Client: A cysteine sits mid-strand at the centre of this site, flanked by isoleucine and leucine. That is an odd, greasy patch for a binder to hold. The target is Cupin, from an unclassified Flavobacterium, perhaps one domain of it, and the starting binder is a nanobody.
Target sequence: MQTVVHTAKLLRNEKEVPKSIAHIIIEIVEYVPHSIARKTIIENENNSLTAVSFDEGEIFCEKTTEYDTYIQVIDGNADLTMGKKDIKLKLGESIIIPENTLFCFIANEPFKVTITIIKNSI
Starting binder sequence: QVQLQESGGGLVQAGDSLRLSCTTSGSTDNIAATGWFRQAPGEEREFGASIFIGGGTNYADSVKGRFTISRDNAKNTVYLQMNSLKAEDTAVYYCAAFLLGTQDPGSLLDYWGQGTQVTVSS

Modelled complex:
Amino acid sequence: MQTVVHTAKLLRNEKEVPKSIAHIIIEIVEYVPHSIARKTIIENENNSLTAVSFDEGEIFCEKTTEYDTYIQVIDGNADLTMGKKDIKLKLGESIIIPENTLFCFIANEPFKVTITIIKNSI
Amino acid sequence: QVQLQESGGGLVQAGDSLRLSCTTSGSTDNIAATGWFRQAPGEEREFGASIFIGGGTNYADSVKGRFTISRDNAKNTVYLQMNSLKAEDTAVYYCAAFLLGTQDPGSLLDYWGQGTQVTVSS
């Protein structure tokens, strides 16, 4: 029995984008071959906003924390699996993934999203 | 560590059916999705189908309606039922397991089997 370990490369740039300057949202993060790339837009104790790009063929699975996660497609089309649901999100569409929910993105084509988490609890 | 073993490949005629099996072993608790990919000679590896731990499924357009992915958790086995096979389906088929990531991982891990050959003659 032989298994090949393959590490998908997650490239992170945690420096926030400059304030007081207009940004073209799809240019905040670039596609990187065979990679998922992530750029922080805003990060603080209570909030997280990132831009993420997926090259074709990338699959990413995650479980949301105790907070809902808002995802908006800013380039391309994203396939999302969540529970028994398969959802295709087109450019400009968005979704709220509930807290404590396991999901996977599948890049049947390259796509970019923003991911927003508001961490305040009741 | 996760080990994957594909089986069920072979030579068949166009129009026939074939079922591939992917058995996982080792530290399987963090597997969020299992998928089938294929690679024809001289081409890049192509997504075929995936099954999410919660039961959701996703298919590439080229196989939708002909292939069905399913899982038997008691046997740690994911199946790809391939119906109405075409010469274009000839490829090495790879099983892959995708582990649960987090917002902050330095890298993502995925595991791949060695592949099983499927040949469809006209």
């Amino acid at each position: 029995m032989q298994t090949v370990v393959h590490t998908a490369k997650l490239l992170r740039n945690e420096k926030e984008v400059p304030k007081s300057i207009a940004h073209i949202i799809i240019e905040i993060v670039e596609y990187v071959p065979h990679s998922i790339a992530r750029k922080t837009i805003i990060e603080n104790e209570n909030n997280s906003l990132t831009a993420v790009s997926f090259d074709e063929g990338e699959i990413f699975c995650e479980k949301t924390t105790e907070y809902d996660t808002y995802i908006q497609v800013i380039d391309g089309n994203a396939d999302l699996t969540m529970g028994k649901k398969d959802i295709k999100l087109k450019l400009g569409e968005s979704i709220i993934i509930p807290e404590n929910t396991l999901f996977c993105f599948i890049a049947n084509e390259p796509f970019k999203v923003t991911i927003t988490i508001i961490k305040n609890s009741i | 560590q996760v080990q994957l073993q594909e089986s069920g490949g072979g030579l068949v005629q166009a129009g026939d059916s074939l079922r591939l099996s992917c058995t996982t072993s080792g530290s399987t608790d963090n597997i969020a999705a299992t998928g089938w990919f294929r690679q024809a000679p001289g081409e890049e590896r192509e997504f075929g189908a995936s099954i999410f731990i919660g039961g959701g499924t996703n298919y590439a357009d080229s196989v939708k309606g002909r292939f069905t992915i399913s899982r038997d958790n008691a046997k740690n086995t994911v199946y790809l039922q391939m119906n109405s096979l075409k010469a274009e389906d000839t490829a090495v088929y790879y099983c892959a397991a995708f582990l649960l990531g987090t917002q902050d991982p330095g890298s993502l891990l995925d595991y791949w089997g060695q592949g099983t050959q499927v040949t469809v003659s006209s």
How does the nanobody hold it?

Consultant: The cysteine is the target's Cys61. The binder's Ala32, in CDR1, packs on it and on Leu102, while binder Phe37, Phe47 and Phe98 cover Ile59. Further along CDR3, binder Asp104 forms a salt bridge with target Arg12, and backbone hydrogen bonds run along the target strand from Val4 to His6. Numbering simply counts along each chain, not by antibody convention. All of these structures are modelled, and every verdict on binding is computed from the predicted interface; nothing is measured.

Client: What happens to binding of the target when the binder carries S50D?

Consultant: Binding is predicted to deteriorate badly, so the parent sequence stays as it is. Ser50 is in CDR2 and only grazes the target's Ile106. With Asp50 the model finds no reliable placement, so there are no new contacts to read. A likely reason is that a negative charge sits poorly beside a purely hydrophobic residue.

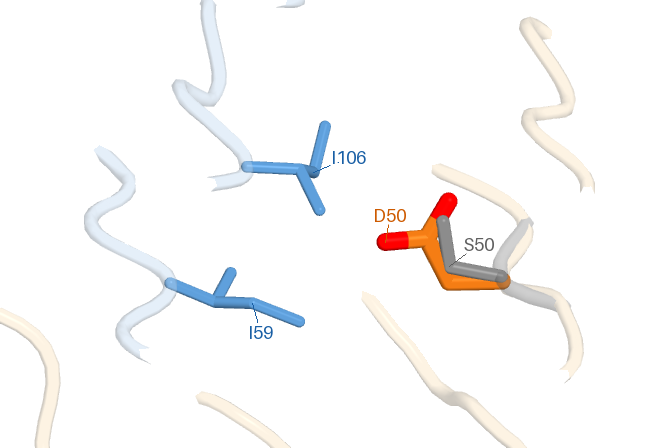
Close-up of S50D laid onto the earlier design's pose, with the old side chain in gray, the new one in orange, and target residues Ile59 and Ile106 in blue. Dashes in these pictures mark polar contacts in a single prediction; a bond that most other predictions lack is treated as absent in the text.

Client: True or false: the variant with I53S and F98L binds the target less tightly than the parent sequence does.

Consultant: True; it is predicted to bind far less tightly, and neither substitution is kept. In the parent sequence, CDR2 residue Ile53 lightly touches target Leu102, and CDR3 residue Phe98 packs on target Ile59. The variant has no dependable pose at either position. Both substitutions trim hydrophobic bulk, and F98L also removes an aromatic ring, which may be what hurts. The two are not separated here.

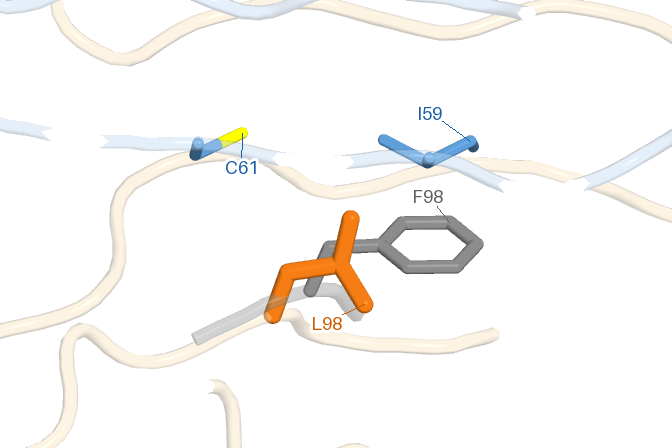
Close-up of F98L, with target residues Ile59 and Cys61.

Client: Is F52L expected to increase the affinity of the binder for the target?

Consultant: No; no real change is expected, and the parent sequence stands. Phe52, in CDR2, spreads over the target's Thr81, Met82, Gly83, Leu102, Phe103 and Cys104. Leu52 keeps only Thr81 and Cys104, and binder Leu100 also loses its packing on Leu102. That much contact lost at no predicted cost suggests that a large aromatic ring isn't essential here.

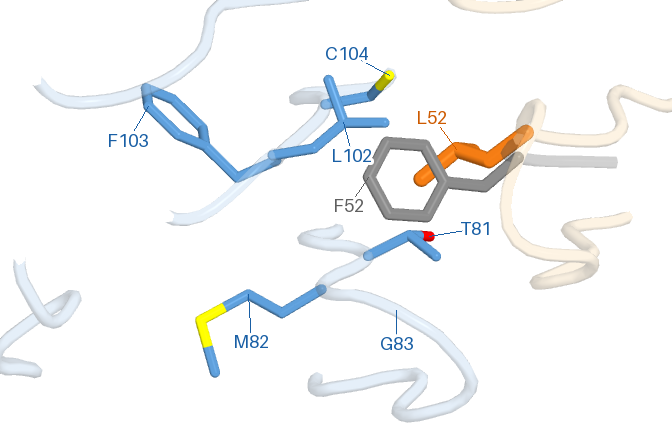
Close-up of F52L, with target residues Thr81, Met82, Gly83, Leu102, Phe103 and Cys104.

Client: Is binding impaired by G54P together with G101S?

Consultant: No, it is predicted to be about preserved, and neither substitution is carried forward. Gly54, in CDR2, skims target Gly83 and Lys84, whereas Pro54 packs on Leu102. In CDR3, Ser101 keeps Gly101's backbone-to-backbone hydrogen bond with Cys61, adds one from its side chain to that residue's backbone, and packs on Phe60. Against this, binder Lys64 comes near target Lys88, two like charges, and Leu100 loses Lys63. Gains and losses may cancel, though the contacts don't prove it.

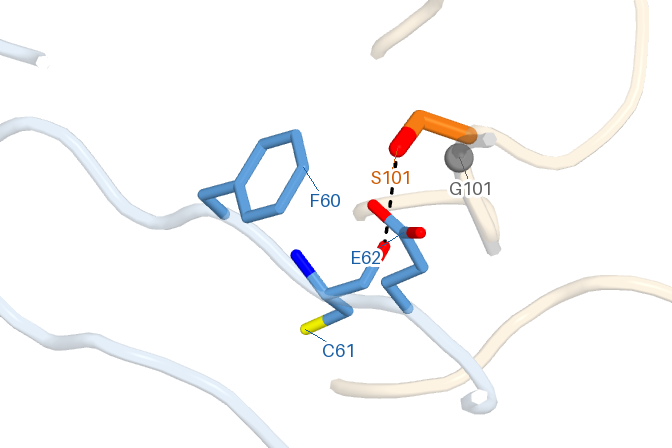
Close-up of G101S, with target residues Phe60, Cys61 and Glu62.

Client: Would G55S, F98Y and L100T together be a gain or a loss for binding to the target?

Consultant: A loss, by prediction, and a plain one; the parent sequence is unchanged. Gly55, in CDR2, merely brushes Gly83. In CDR3, Phe98 packs on Ile59, and Leu100 on Glu62, Lys63 and Leu102. None of the three new residues has a trustworthy pose. Tyr98 is still aromatic but brings a polar hydroxyl, and Thr100 is less hydrophobic than leucine, so either could suit this greasy surface less well. The blame can't be divided.

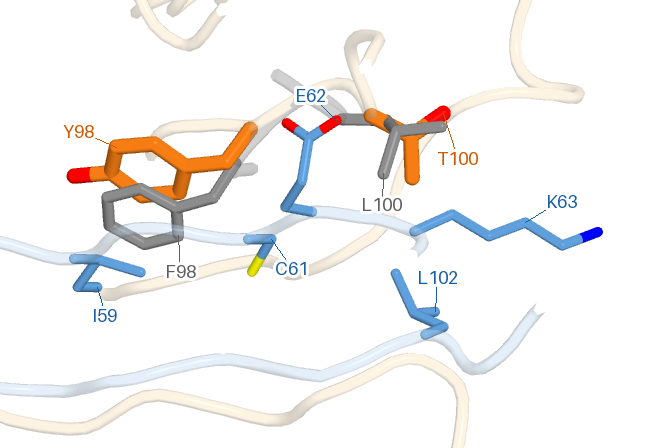
Close-up of F98Y and L100T, with target residues Ile59, Cys61, Glu62, Lys63 and Leu102.

Client: What happens to binding when the binder carries D110Q?

Consultant: Binding is predicted to improve, and D110Q joins the parent sequence. Asp110, late in CDR3, shares a backbone-to-backbone hydrogen bond with target His6 and packs on that residue. Gln110 keeps both and also reaches Ala8. Elsewhere, Leu100 exchanges Lys63 for Cys61, and the side chain of binder Gln114 gains a hydrogen bond to the backbone of target Gln2. The longer, uncharged side chain probably helps by offering more contact.

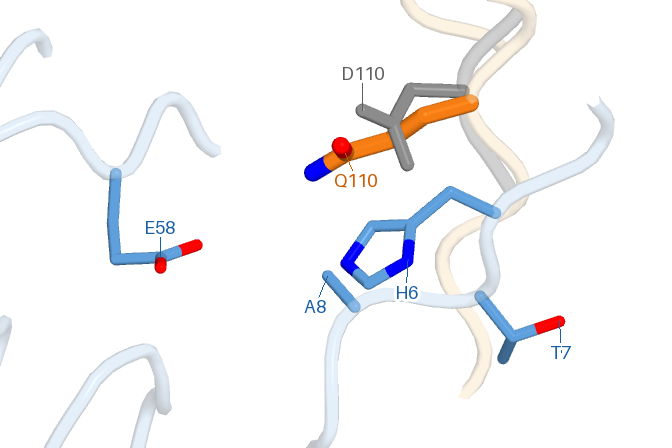
Close-up of D110Q, with target residues His6, Thr7, Ala8 and Glu58.

Client: True or false: the variant with S50E, T102D and P105S binds the target less tightly than the parent sequence does.

Consultant: True; the predicted drop is large, and all three are dropped. Ser50 touches Ile59 and Ile106 only lightly, Thr102 in CDR3 has no steady target contact, and Pro105, also in CDR3, packs on Arg12 and Arg38. The variant's placement is too uncertain to show what replaces them. S50E again puts an acid beside isoleucines, which may well contribute, but this variant can't isolate it.

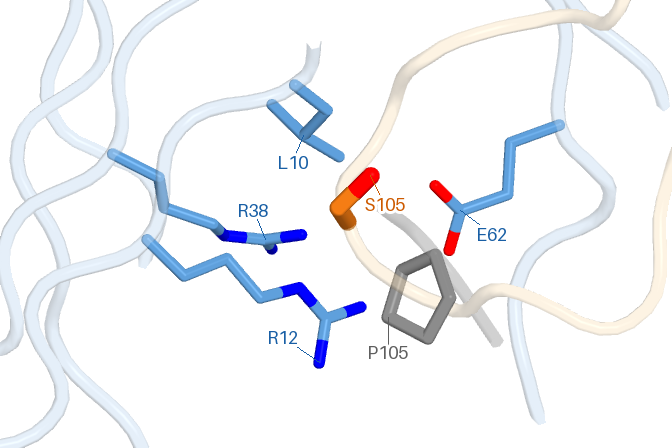
Close-up of P105S laid onto the earlier design's pose, with target residues Leu10, Arg12, Arg38 and Glu62.

Client: Is D104G expected to increase the affinity of the binder for the target?

Consultant: No; a decrease is expected, so Asp104 stays. In the current parent sequence this CDR3 residue only skims target Arg12, and Gly104 does the same. The visible changes lie elsewhere: Leu100 loses Cys61, Gln114 loses its hydrogen bond to Gln2, and Lys64 draws near Lys88. Glycine also removes a negative charge next to an arginine, which is a plausible cause.

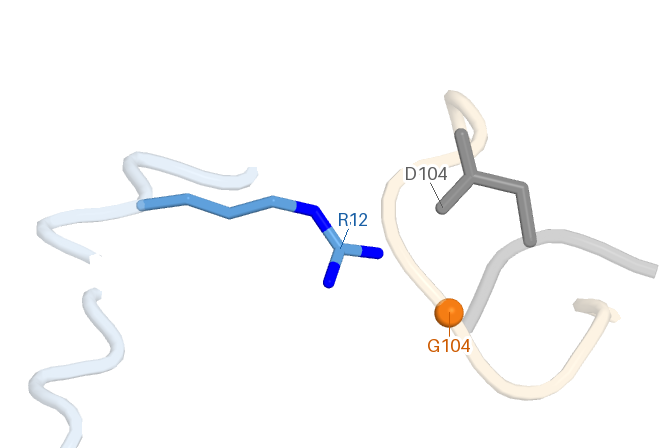
Close-up of D104G, with the old binder laid onto the new pose and target residue Arg12.

Client: Is binding impaired by S50A together with D104E?

Consultant: Not at all; it is predicted to be enhanced, and both substitutions enter the parent sequence. Ala50 makes no steady contact with the target, where Ser50 had brushed Ile59 and Ile106. Glu104 forms a salt bridge with Arg12. Phe52 also gains Ile106, while Phe37 loses Ile59 and Gln110 loses Ala8. The longer acid probably meets the arginine better, but S50A came with it, so the credit stays shared.

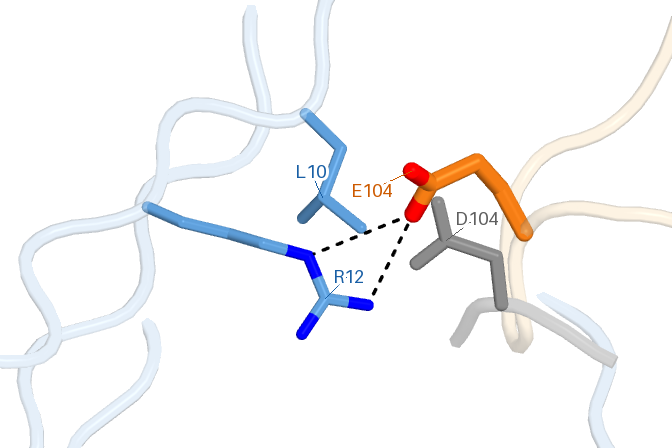
Close-up of D104E, with target residues Leu10 and Arg12.

Client: Would F98M with L100T be a gain or a loss for binding to the target?

Consultant: A loss, and a large one by prediction; the parent sequence holds. Met98 still packs on Ile59, as Phe98 does. Thr100 only grazes Cys61, Glu62 and Leu102, where Leu100 packs on Cys61 and Leu102. Binder Thr57 also loses a backbone hydrogen bond to Asp86, while Ala32, Phe37 and Phe52 each pick up a contact. Losing the aromatic ring at 98 may matter, but these contacts don't explain so large a fall.

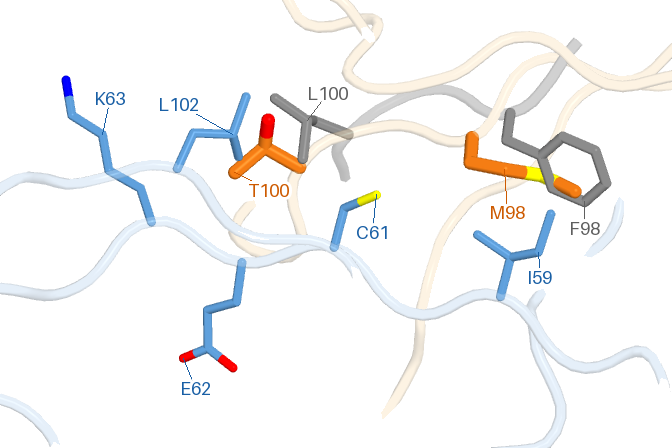
Close-up of F98M and L100T, with target residues Ile59, Cys61, Glu62, Lys63 and Leu102.

Client: What happens to binding when the binder carries G56A?

Consultant: Binding is predicted to stay about level, and the substitution isn't adopted. Gly56, in CDR2, lightly touches Thr81, Gly83 and Asp86. Ala56 packs on Thr81 and Lys84, but neighbouring Thr57 loses its backbone hydrogen bond to Asp86. The small gain in packing and the lost hydrogen bond may offset each other.

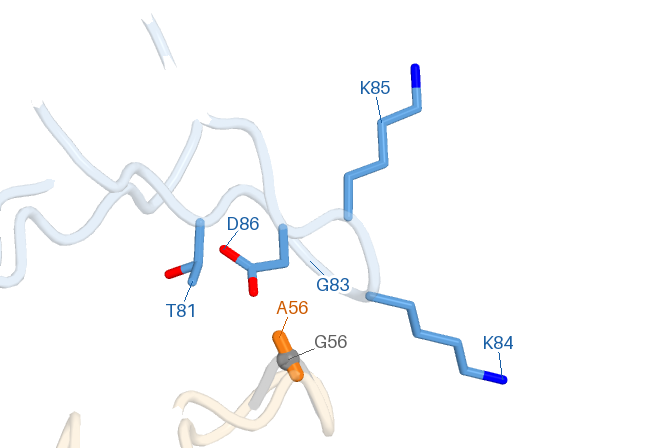
Close-up of G56A, with target residues Thr81, Gly83, Lys84, Lys85 and Asp86.

Client: True or false: the variant with A33L, F52N and G56A binds the target less tightly than the parent sequence does.

Consultant: False; it is predicted to bind more tightly, and all three are carried forward. Ala33, in CDR1, has no steady contact, while Leu33 packs on Ile59, Cys61, Cys104 and Ile106. Phe52 gives up its packing on Thr81, Cys104 and Ile106; Asn52 instead hydrogen-bonds to Thr81 and, through its side chain, to the backbone of Gly83. Ala56 packs on Thr81, Lys84 and Lys85. As G56A alone is roughly neutral, the gain more likely comes from A33L, F52N or the combination.

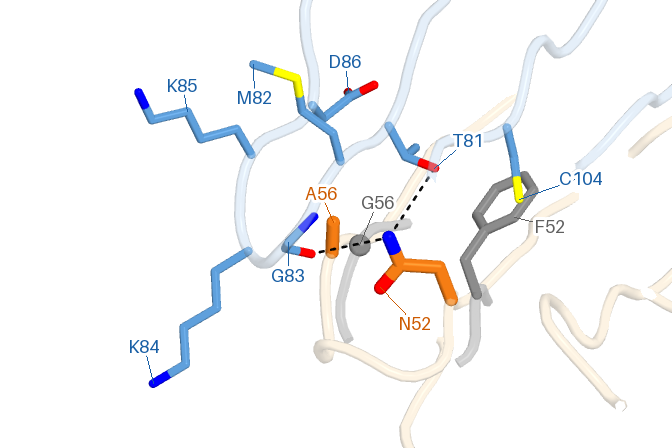
Close-up of F52N and G56A, with target residues Thr81, Met82, Gly83, Lys84, Lys85, Asp86 and Cys104.

Client: Is L100A expected to increase the affinity of the binder for the target?

Consultant: Yes, an increase is expected, and L100A is kept. It looks odd on paper: Leu100 packs on Cys61, Glu62 and Leu102, and Ala100 only on Glu62. Leu33 also loses Cys61, and Ile53 loses Leu102. In return, Gly101 gains a backbone-to-backbone hydrogen bond with Lys63. Perhaps the smaller side chain eases crowding, but the contacts explain this only in part.

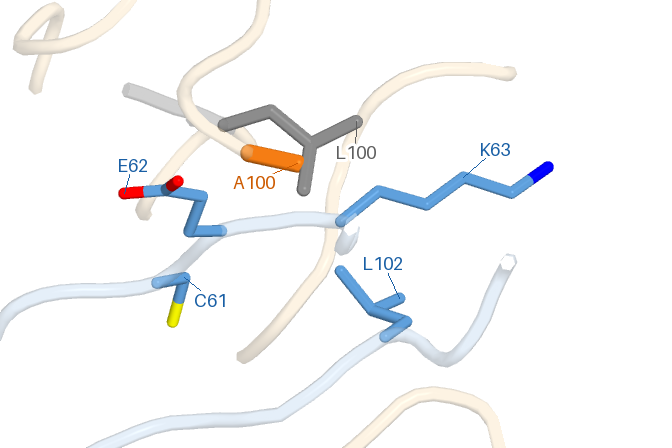
Close-up of L100A, with target residues Cys61, Glu62, Lys63 and Leu102.

Client: Is binding impaired by A32D, N52G and A100V together?

Consultant: Yes, it is predicted to be impaired, and the parent sequence remains. Asp32 keeps Ala32's contact with Leu102 but loses Cys61. Gly52 has no steady contact, so the hydrogen bonds to Thr81 and Gly83 are gone. Val100 regains Cys61 alongside Glu62, yet Gly101 loses its hydrogen bond with Lys63. A charge in a nonpolar spot and a missing polar side chain are both plausible causes, and they can't be told apart.

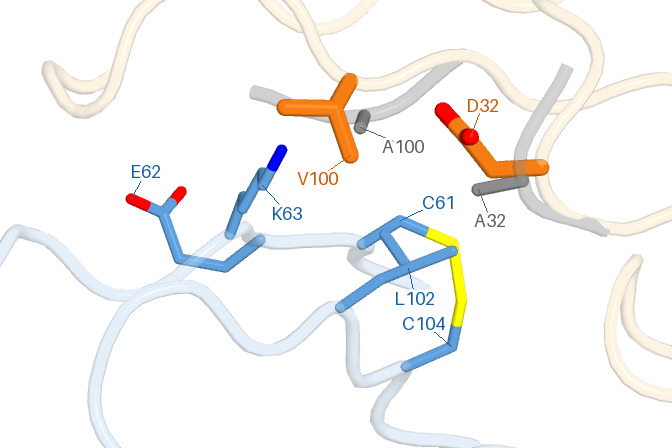
Close-up of A32D and A100V, with target residues Cys61, Glu62, Lys63, Leu102 and Cys104.

Client: Would A32G, N52T and L108M together be a gain or a loss for binding to the target?

Consultant: A loss, by prediction, and none is kept. Gly32 only brushes Cys61, Leu102 and Cys104. Thr52 still packs on Thr81 but makes neither of Asn52's hydrogen bonds. In CDR3, Met108 keeps Leu108's backbone-to-backbone hydrogen bond with Ala8 and its packing on Ala8, Leu10 and Phe60, losing only Thr7. The lost hydrogen bonds at 52 are a reasonable suspect, though not an isolated one.

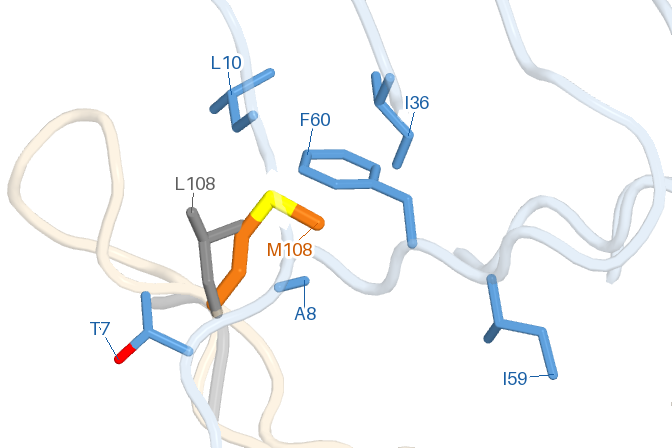
Close-up of L108M, with target residues Thr7, Ala8, Leu10, Ile36, Ile59 and Phe60.

Client: What happens to binding when the binder carries G54E and A56G?

Consultant: Binding is predicted to stay about level, so the parent sequence is left alone. The side chain of Glu54 hydrogen-bonds to the backbone of Gly83 and packs there, where Gly54 only grazes it and Lys84. Gly56 gives up Ala56's packing on Thr81, Lys84 and Lys85 for a backbone-to-backbone hydrogen bond with Gly83. One set of contacts seems to be traded for another.

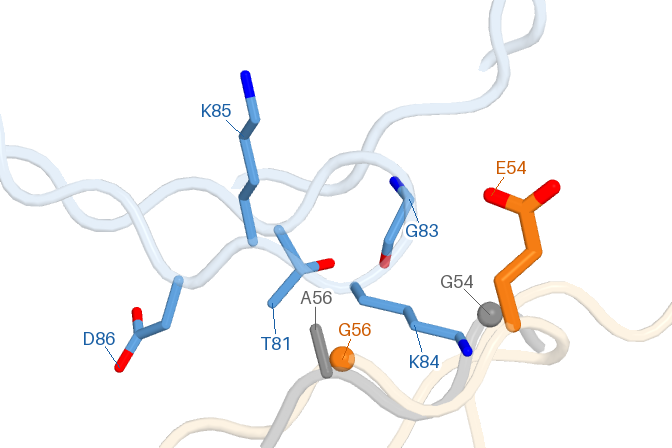
Close-up of G54E and A56G, with target residues Thr81, Gly83, Lys84, Lys85 and Asp86.

Client: Which sequence comes out best overall?

Consultant: The parent sequence as it stood after L100A. It carries A33L, S50A, F52N, G56A, L100A, D104E and D110Q, and is predicted to bind far better than the starting nanobody.
Final binder sequence: QVQLQESGGGLVQAGDSLRLSCTTSGSTDNIALTGWFRQAPGEEREFGAAINIGGATNYADSVKGRFTISRDNAKNTVYLQMNSLKAEDTAVYYCAAFLAGTQEPGSLLQYWGQGTQVTVSS

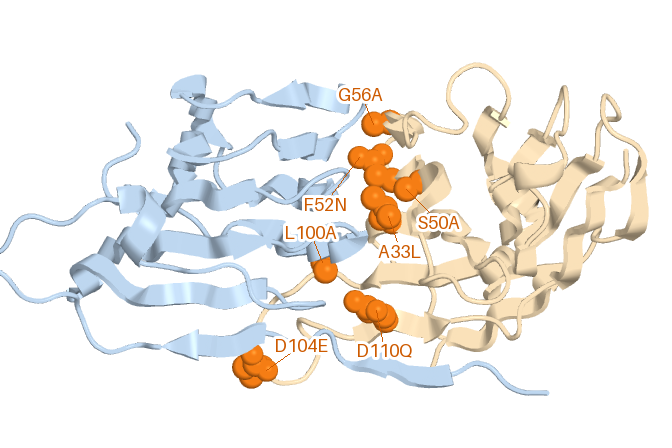
The whole final complex, with the target in pale blue, the binder in pale orange, and side chains that differ from the start as orange spheres.

Client: So what does this target want from a binder?

Consultant: Over the centre, around Ile59, Cys61, Leu102 and Cys104, the predictions favor uncharged, mostly hydrophobic side chains. Phe98 is best left alone: leucine, tyrosine and methionine all appear in losing variants, though never by themselves. Leu33 belongs to a winning set, and small Ala32 looks safer than aspartate or glycine, again only from combinations. Position 50 should stay free of acid; S50D alone is enough to suggest that.

Bigger isn't always better. At 100, alanine beats leucine on its own, while threonine and valine appear only in losing combinations.

Around Thr81 and Gly83, a polar side chain that can hydrogen-bond seems to suit position 52. Asparagine is in a winning set, and glycine and threonine in losing ones, although phenylalanine and leucine score alike in the earlier background. Positions 54 and 56 look tolerant.

Facing Arg12, position 104 wants an acid, preferably glutamate, and not glycine. Beside His6 and Ala8, position 110 favors neutral glutamine over aspartate, with the backbone hydrogen bonds of late CDR3 kept intact. All of this is what the predictions favor; whether any of these nanobodies really binds is still unknown.